# Fitting an antibody to a mixed nonpolar and charged site on a UPF0235 protein

The site on UPF0235 protein EYQ54_06265, from a Myxococcales bacterium, poses a problem of mixed chemistry. Alanines, a valine and a proline lie close to arginines and acidic residues, so an antibody Fv must cover nonpolar surface without stranding nearby charges. All structures and binding effects described here were computed, not measured.

Target sequence: MADFPIPKSSPPEPPSASALHVESGPDWVGFWIHVTPRARQERIRGCHGDALRVAVKEPPVGGKANRACQALLAQALGVPRAAIDLDPAARGRRKRVRAHGDPEQLRIRLGALAARARLG

Starting Fv: VH: QVQLVQSGGGVVQPRRSLRLSCAASGFTFSKYYMHWVRQAPGKGLEWVAVIFYSGSRKYYADSVKGRFTVSRDNSKNTLYLQMNSLRAEDTSVYYCARLRWGGFGSYDYYEYFDTWGQGTLVTVSS VL: QPVLTQPPSASGSPGQRVTISCSGSSSFSSMDYANWYQQLPGTAPKLLIYSANKRPSGVPDRFSGSKSGTSASLAISGLQSEDEAVYYCAAEPGLFSTGLVFGGGTKLTVL

Folding the sequences together gives this model.
């Protein structure tokens, strides 16, 4: 066979940069986001742990940051705002999102966003 | 050219049913969210319902929830409103409308009705 | 229960400037995506202003919009007789609501 060791079973790979866990339903996907309010630039790219990084310019006051996240996610996923469910009562930077649409297309778009390198 | 052509209105007695149609042309109907909006005689506009592009998700105003059903047939480019258990207060001109959305970032996001049907009068009277 | 409140009427003479207010009830969080529609007698509504202050192609620049907090305003400068119409604001209240709300409408009379 080989005169060099090739493991028959490798240890599990460490989590990749796209460690985003995406839950799928028949017409929706679910995922976590990590929100950075008061950002200089709005963007969606990369992960903070198992959550998609979302930066918005709006402050975390009166639902402004949440509304900006909804609009930004809607544009990035190619759906109108009504398709983005974001719990408005959730506090803190980690938020649960459900996006409604074609799960296969949404997973592809989410994967691309999660895999993008972070730039300062 | 983008068009929405409505049909199916008329005079009907209370507690009866009516189905409105809205035929779309000049655009890829299956890519658009569609809405129904009504206007009682001499009154303002009232949003009625929305249906997502695939028909998978629908929302209704409280005033019609449980009585009205929005649907679409993307193979026929047609939007429908099934109106059951009709009441006098449902008397209105009913408009179908196409939702347009887009933009960059949250400050450039937009959504609005860019195309309306001509309106269909529904009169509910004894 | 979300409500957008407009004055029921407004008036002005040709050449003047008029404004029409739109105030959201407590369930509204902003007017960032508020729209204005013009409805001429016997016709379907037509988009006039979107995202609070932007004009679609073909709308004269004498129409303008603004927002402050949970209120929006439409301004018409250089008023003309063909501006006589009903004007509606429209907005979604917030993340809990998936429905759209119209204001009660403002009938503009050109004197």
């Amino acid at each position: 066979m080989a005169d060099f060791p090739i493991p028959k079973s490798s240890p599990p790979e460490p989590p990749s940069a796209s460690a985003l866990h995406v839950e799928s339903g028949p017409d929706w996907v679910g995922f976590w986001i990590h929100v950075t309010p008061r950002a200089r630039q709005e963007r969606i790219r990369g992960c903070h742990g198992d959550a998609l990084r979302v930066a918005v310019k709006e402050p975390p006051v009166g639902g402004k940051a949440n509304r900006a996240c909804q609009a930004l996610l809607a544009q990035a996923l190619g759906v109108p705002r009504a398709a983005i469910d974001l719990d408005p009562a959730a506090r803190g930077r980690r938020k649960r999102v459900r996006a409604h649409g074609d799960p296969e297309q949404l997973r592809i778009r989410l994967g691309a966003l999660a895999a993008r390198a972070r730039l300062g | 050219q983008v068009q929405l052509v409505q049909s199916g209105g008329g005079v009907v007695q209370p507690r009866r049913s009516l189905r409105l149609s809205c035929a779309a042309s000049g655009f890829t109907f299956s890519k658009y969210y569609m809405h129904w909006v009504r206007q009682a005689p001499g009154k303002g506009l009232e949003w009625v319902a929305v249906i997502f592009y695939s028909g998978s998700r629908k929302y209704y105003a409280d005033s019609v929830k449980g009585r009205f059903t929005v649907s679409r047939d993307n193979s026929k480019n047609t939007l429908y409103l099934q109106m059951n258990s009709l009441r006098a207060e449902d008397t209105s001109v009913y408009y179908c409308a196409r939702l347009r959305w887009g933009g960059f970032g949250s400050y450039d996001y937009y959504e609005y009705f860019d195309t309306w049907g001509q309106g269909t009068l529904v009169t509910v009277s004894s | 229960q979300p409500v957008l409140t407009q004055p029921p009427s407004a008036s002005g003479s040709p050449g003047q400037r008029v404004t029409i207010s739109c105030s959201g009830s407590s369930s509204f969080s902003s007017m960032d995506y508020a729209n204005w529609y013009q409805q001429l007698p016997g016709t379907a509504p037509k988009l006039l202003i979107y995202s609070a202050n932007k004009r679609p192609s073909g709308v004269p620049d004498r129409f303008s919009g603004s927002k402050s907090g949970t209120s929006a305003s439409l301004a018409i400068s250089g008023l003309q007789s063909e501006d006589e119409a009903v004007y509606y604001c429209a907005a979604e209240p917030g993340l809990f609501s998936t429905g759209l709300v119209f204001g009660g409408g403002t009938k503009l009379t050109v004197l």

Numbering runs sequentially along each chain. Antibody residues are labelled heavy or light, and all others belong to the target.

## The proline patch and its surroundings

The first candidate combined heavy Y33F with light T98K. Heavy Y33 had rested against target P80, while light T98 had made no lasting contact. The complex was predicted to be far tighter than with the starting design, and both substitutions were kept. Heavy F33 covered A82 and A83 as well as P80, and light K98 formed a salt bridge with D85 and a hydrogen bond to the A82 backbone. Shedding a hydroxyl probably suited the nonpolar patch while the lysine answered a neighbouring charge, though their shares could not be separated.

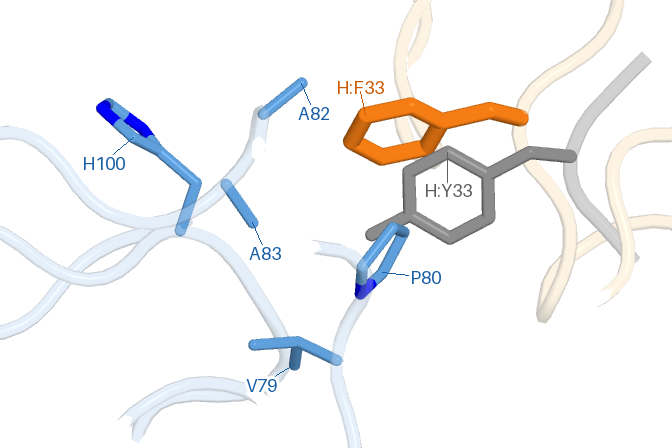
Heavy Y33F beside target V79, P80, A82, A83 and H100, with the old side chain gray, the new one orange and target residues blue. Each close-up shows one of several predicted models, with close polar atoms joined by dashes; a bond that most other predictions lack is treated as absent in the text.

Next came heavy F52L and heavy S106G. The phenylalanine had touched target H100, and the serine had hydrogen-bonded to E42 and touched A68. According to the prediction, this variant bound far worse than the best design so far. The pose shifted, with heavy L52 still at H100 and heavy G106 bonding to Q75 through its backbone. Losing an aromatic ring or loosening CDR-H3 with glycine may have unsettled the fit.

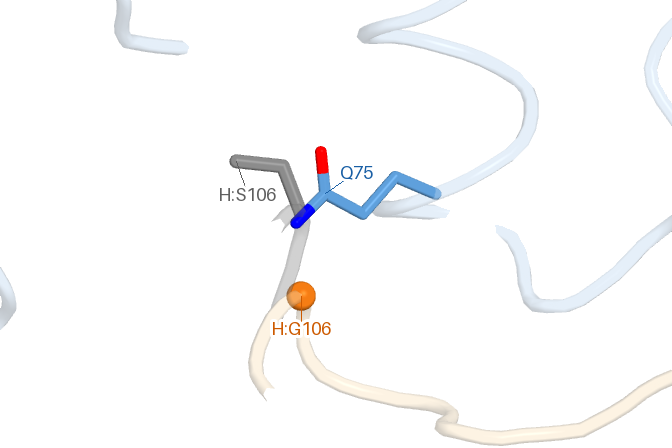
Heavy S106G near target Q75, with the old binder laid onto the new pose.

Heavy Y53K and heavy G103Q replaced a ring lying against target V79 and G101 and a glycine whose backbone bonded to Q75. When they were introduced, predicted binding was greatly weakened. The complex could not be modelled reliably, leaving no new contacts to inspect. A charge may have been unwelcome beside V79, or the loop may have needed glycine's flexibility.

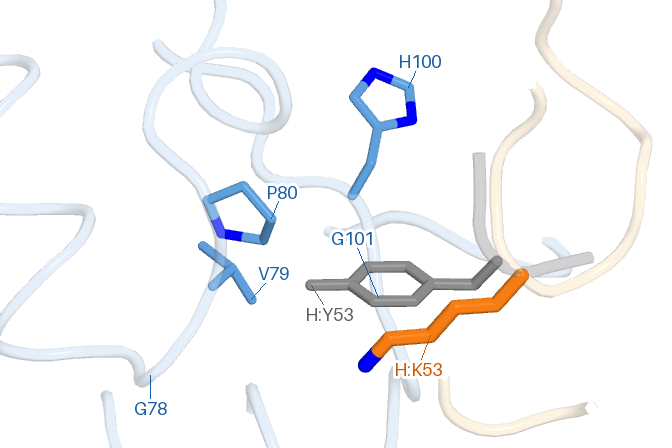
Heavy Y53K with target G78, V79, P80, H100 and G101.

Another candidate paired heavy F33Y with light L95A. The phenylalanine had spanned target P80, A82 and A83, and the leucine had touched G63 and R67. The modelled complex was far looser than with the best design so far. Heavy Y33 retained only P80, while light A95 met N66 and R67 and made a backbone hydrogen bond to Q70. Reduced cover of the alanines was a plausible cause, although the shortened leucine may also have mattered.

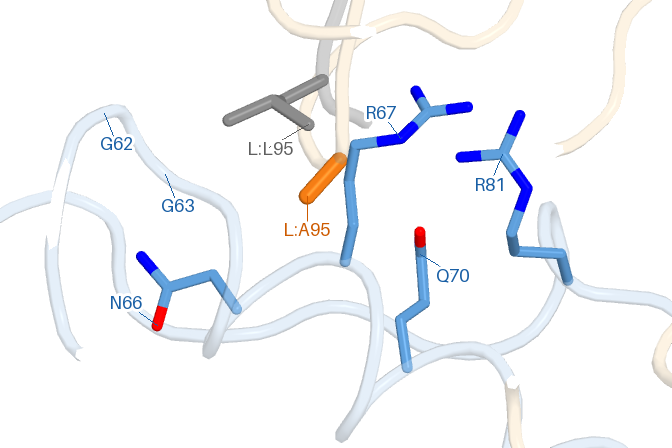
Light L95A among target G62, G63, N66, R67, Q70 and R81.

## CDR-H3 and the charged rim

Heavy S106V and light Y33D changed the serine bonded to target E42 and a tyrosine lying against R81. The variant was predicted to bind far worse. Heavy V106 kept a backbone bond to E42 and touched A68 and A71, while light D33 formed salt bridges with R67 and R81. These favorable-looking contacts did not explain the result. Perhaps the bridges failed to repay the loss of the ring and the cost of stripping water from a carboxylate.

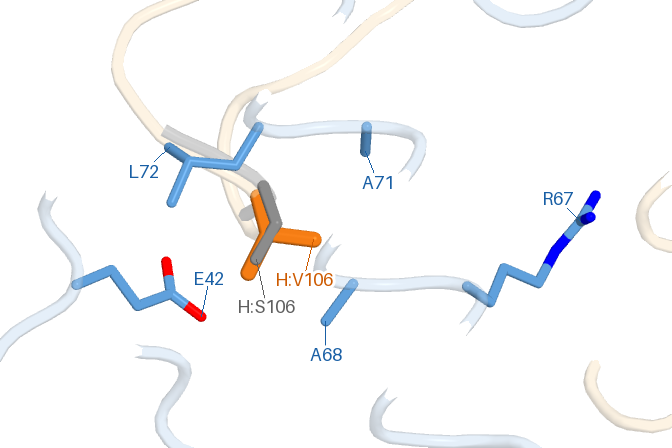
Heavy S106V with target E42, R67, A68, A71 and L72.

Heavy Y109I and light E92V both concerned target R81. The tyrosine had touched it and A71 and bonded to its backbone, and the glutamate had formed a salt bridge with it. With both introduced, computed binding was essentially unchanged, and neither was kept. Heavy I109 lay against A71 and Q75, and light V92 against R81. Nonpolar contact may have offset the lost polar bonds.

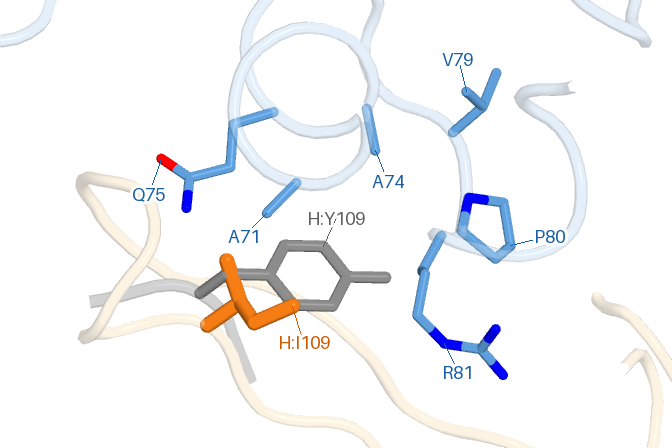
Heavy Y109I with target A71, A74, Q75, V79, P80 and R81.

Heavy F52L was then combined with light K98M, replacing the ring at target H100 and the lysine that engaged D85 and the A82 backbone. The predicted complex was far looser than with the best design so far, and no dependable binding arrangement emerged. Methionine has roughly lysine's reach but can make neither its salt bridge nor its side-chain hydrogen bond. Heavy L52 was equally suspect, having now appeared in two large losses.

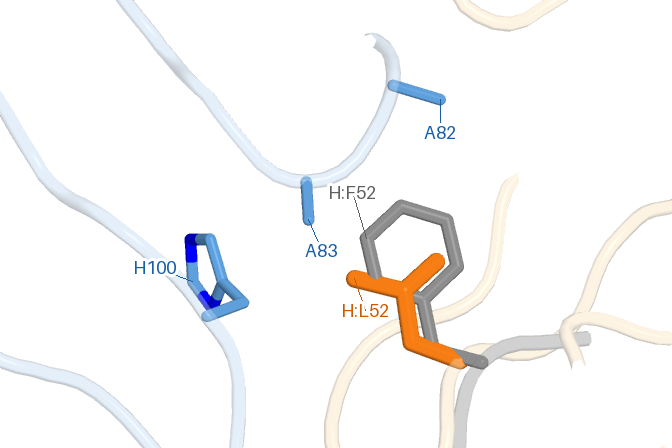
Heavy F52L beside target A82, A83 and H100.

The next candidate carried heavy Y110N and light K98T. The tyrosine had no persistent target contact, whereas the lysine held D85 and the A82 backbone. According to the prediction, it bound far worse. Heavy N110 also stayed off the target, and light T98 merely touched A82. Losing the lysine's bonds was the likeliest cause, though heavy Y110 might have supported its own loop.

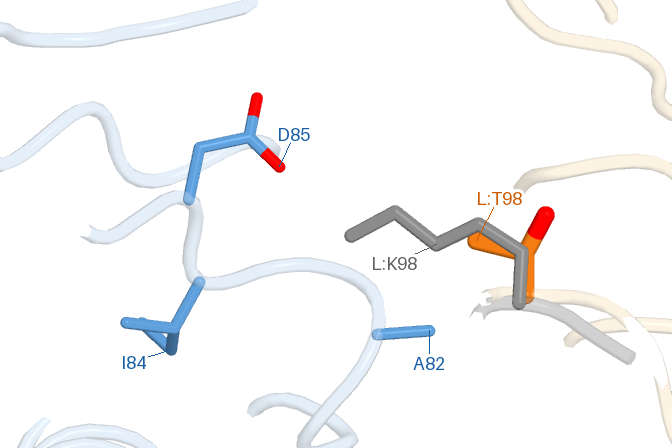
Light K98T with target A82, I84 and D85.

Heavy S56R and heavy S106E replaced serines that hydrogen-bonded to target D27 and E42, respectively. Predicted binding stayed about the same, and the pair was not carried forward. Heavy R56 lay against P26 and D27 without a salt bridge, while heavy E106 touched R43 and paired with R116. New partners apparently made up for old ones, suggesting that the serine's bonds to E42 were replaceable.

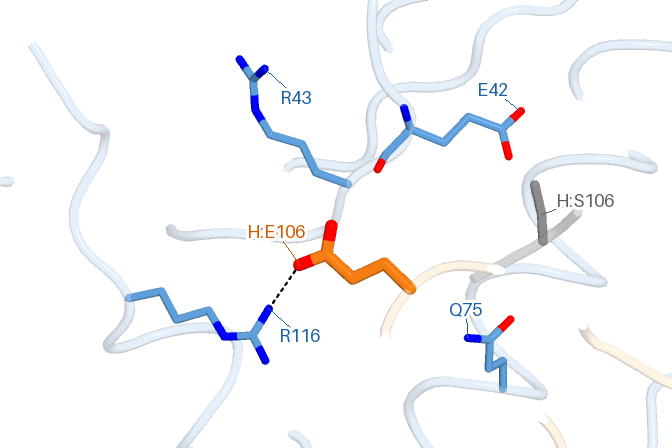
Heavy S106E with target E42, R43, Q75 and R116, the old binder laid onto the new pose.

## The target's G78–A83 stretch and R67

Heavy W101H came with light S30D. The tryptophan had covered target G78, V79 and P80 and bonded to the V79 backbone, and the serine had touched R67. The modelled complex was tighter, making this the best design so far. Heavy H101 covered the same residues without that hydrogen bond, and light D30 added a salt bridge to R67. The charge pair offered a likely explanation, though the smaller ring may also have fitted more easily.

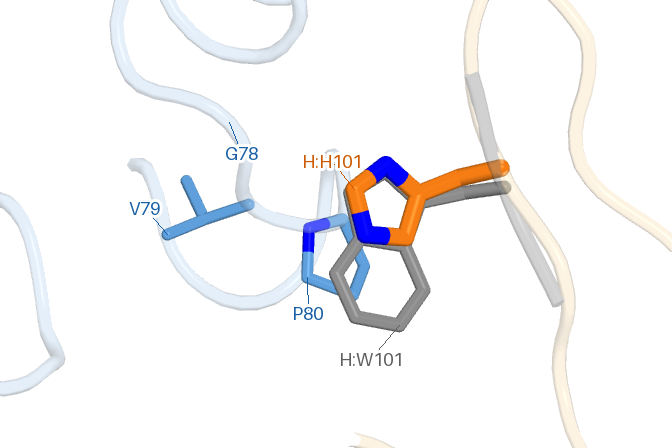
Heavy W101H against target G78, V79 and P80.

Heavy F33V and light S97Y altered the ring now touching target P80 and A83 and a serine with no regular contact. This variant was predicted to bind worse than the new best. Heavy V33 reached only P80, and light Y97 found no lasting partner. Valine was probably too short to span the patch, suggesting that nonpolar character alone was insufficient.

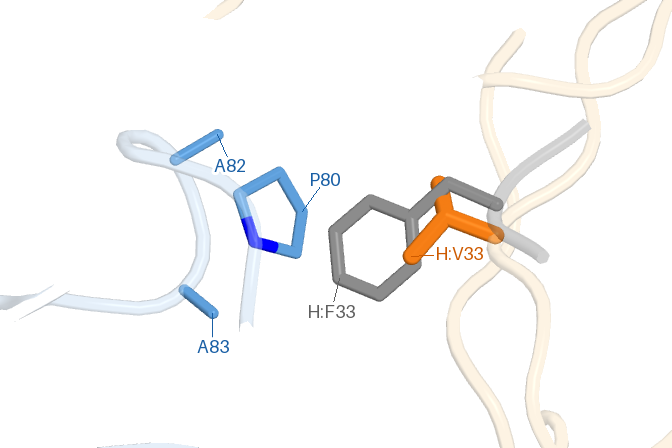
Heavy F33V with target P80, A82 and A83.

Heavy E111Q was tried with light S29E. The glutamate had gripped target R81 through a salt bridge and a hydrogen bond to its backbone, while the serine had only grazed R67. When both were introduced, computed binding was weakened. Heavy Q111 just brushed P80 and R81, and light E29 gained a salt bridge to R67. A further acid at R67, already paired with light D30, apparently could not replace the hold on R81.

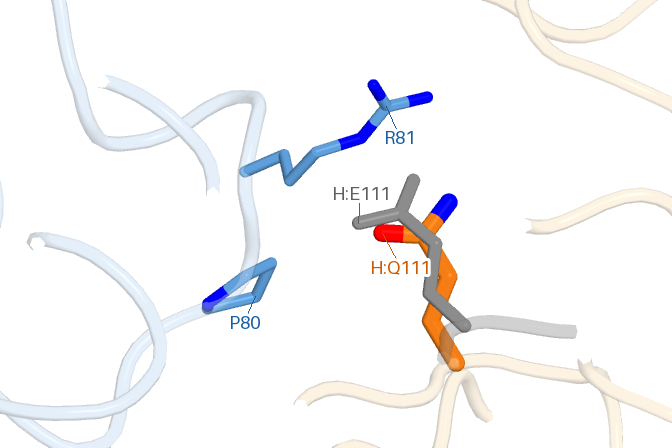
Heavy E111Q beside target P80 and R81.

Heavy F33Y and heavy H101W restored two original residues, replacing the phenylalanine at target P80 and A83 and the histidine along G78, V79 and P80. The complex was predicted to be far looser. Heavy Y33 again reached only P80, and heavy W101 regained its V79 backbone bond but lost G78. Both candidates that restored this tyrosine had fared badly, consistent with its hydroxyl being a poor match for the patch, although neither tested it alone.

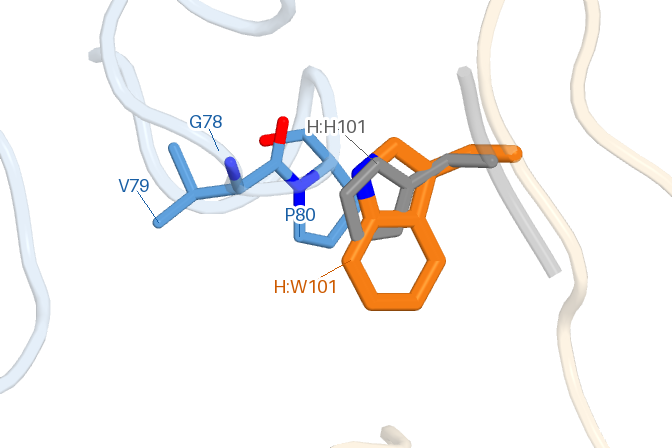
Heavy H101W against target G78, V79 and P80.

Heavy Y53F and heavy Y109L replaced two tyrosines. The first had touched target V79 and G101, and the second had touched A71, A74 and R81 and bonded to the R81 backbone. According to the prediction, this variant bound better than the best design so far, and both substitutions were kept. Heavy F53 added P80 and H100 to its contacts, heavy L109 touched only Q75, and heavy H101 gained a bond to the G78 backbone. Removing a hydroxyl may again have let a ring settle around P80, though the leucine could have contributed.

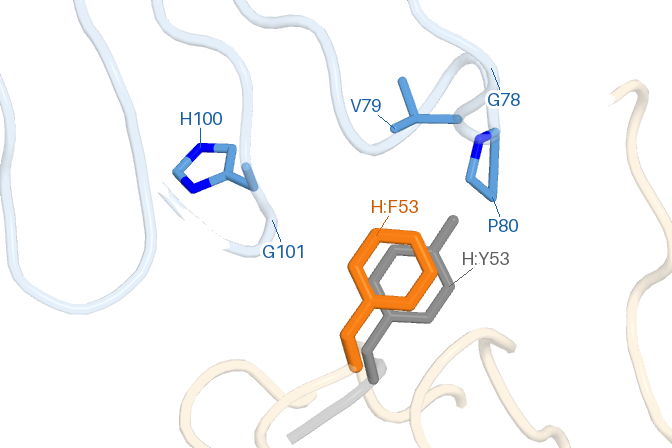
Heavy Y53F with target G78, V79, P80, H100 and G101.

## The whole interface

The overall best carried heavy Y33F, Y53F, W101H and Y109L with light S30D and T98K. It was predicted to bind far better than the starting design, with a confidently modelled interface.

Final Fv: VH: QVQLVQSGGGVVQPRRSLRLSCAASGFTFSKYFMHWVRQAPGKGLEWVAVIFFSGSRKYYADSVKGRFTVSRDNSKNTLYLQMNSLRAEDTSVYYCARLRHGGFGSYDLYEYFDTWGQGTLVTVSS VL: QPVLTQPPSASGSPGQRVTISCSGSSSFSDMDYANWYQQLPGTAPKLLIYSANKRPSGVPDRFSGSKSGTSASLAISGLQSEDEAVYYCAAEPGLFSKGLVFGGGTKLTVL

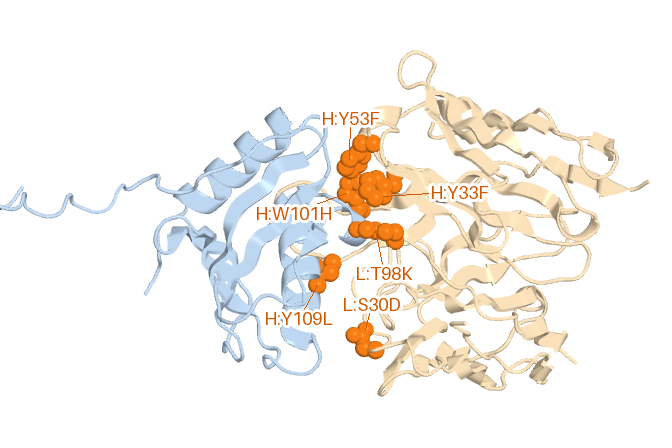
The final complex, with the target pale blue, the binder pale orange and side chains that differ from the start shown as orange spheres.

The predictions favor a ring-lined nonpolar centre over target V79, P80, A82, A83 and H100, built from phenylalanines at heavy 33, 52 and 53, with histidine at heavy 101 alongside. Around it they favor matched charges: lysine at light 98 for D85, glutamate at heavy 111 for R81, and aspartate at light 30 for R67. Heavy 109 appears to accept a branched nonpolar side chain.

Since substitutions always came in pairs, these assignments are inferences. The predictions argue against tyrosine or valine at heavy 33, leucine at heavy 52, lysine at heavy 53, and neutralizing light 98 or heavy 111. They also caution against trading an existing interaction for extra salt bridges, as happened with light Y33D.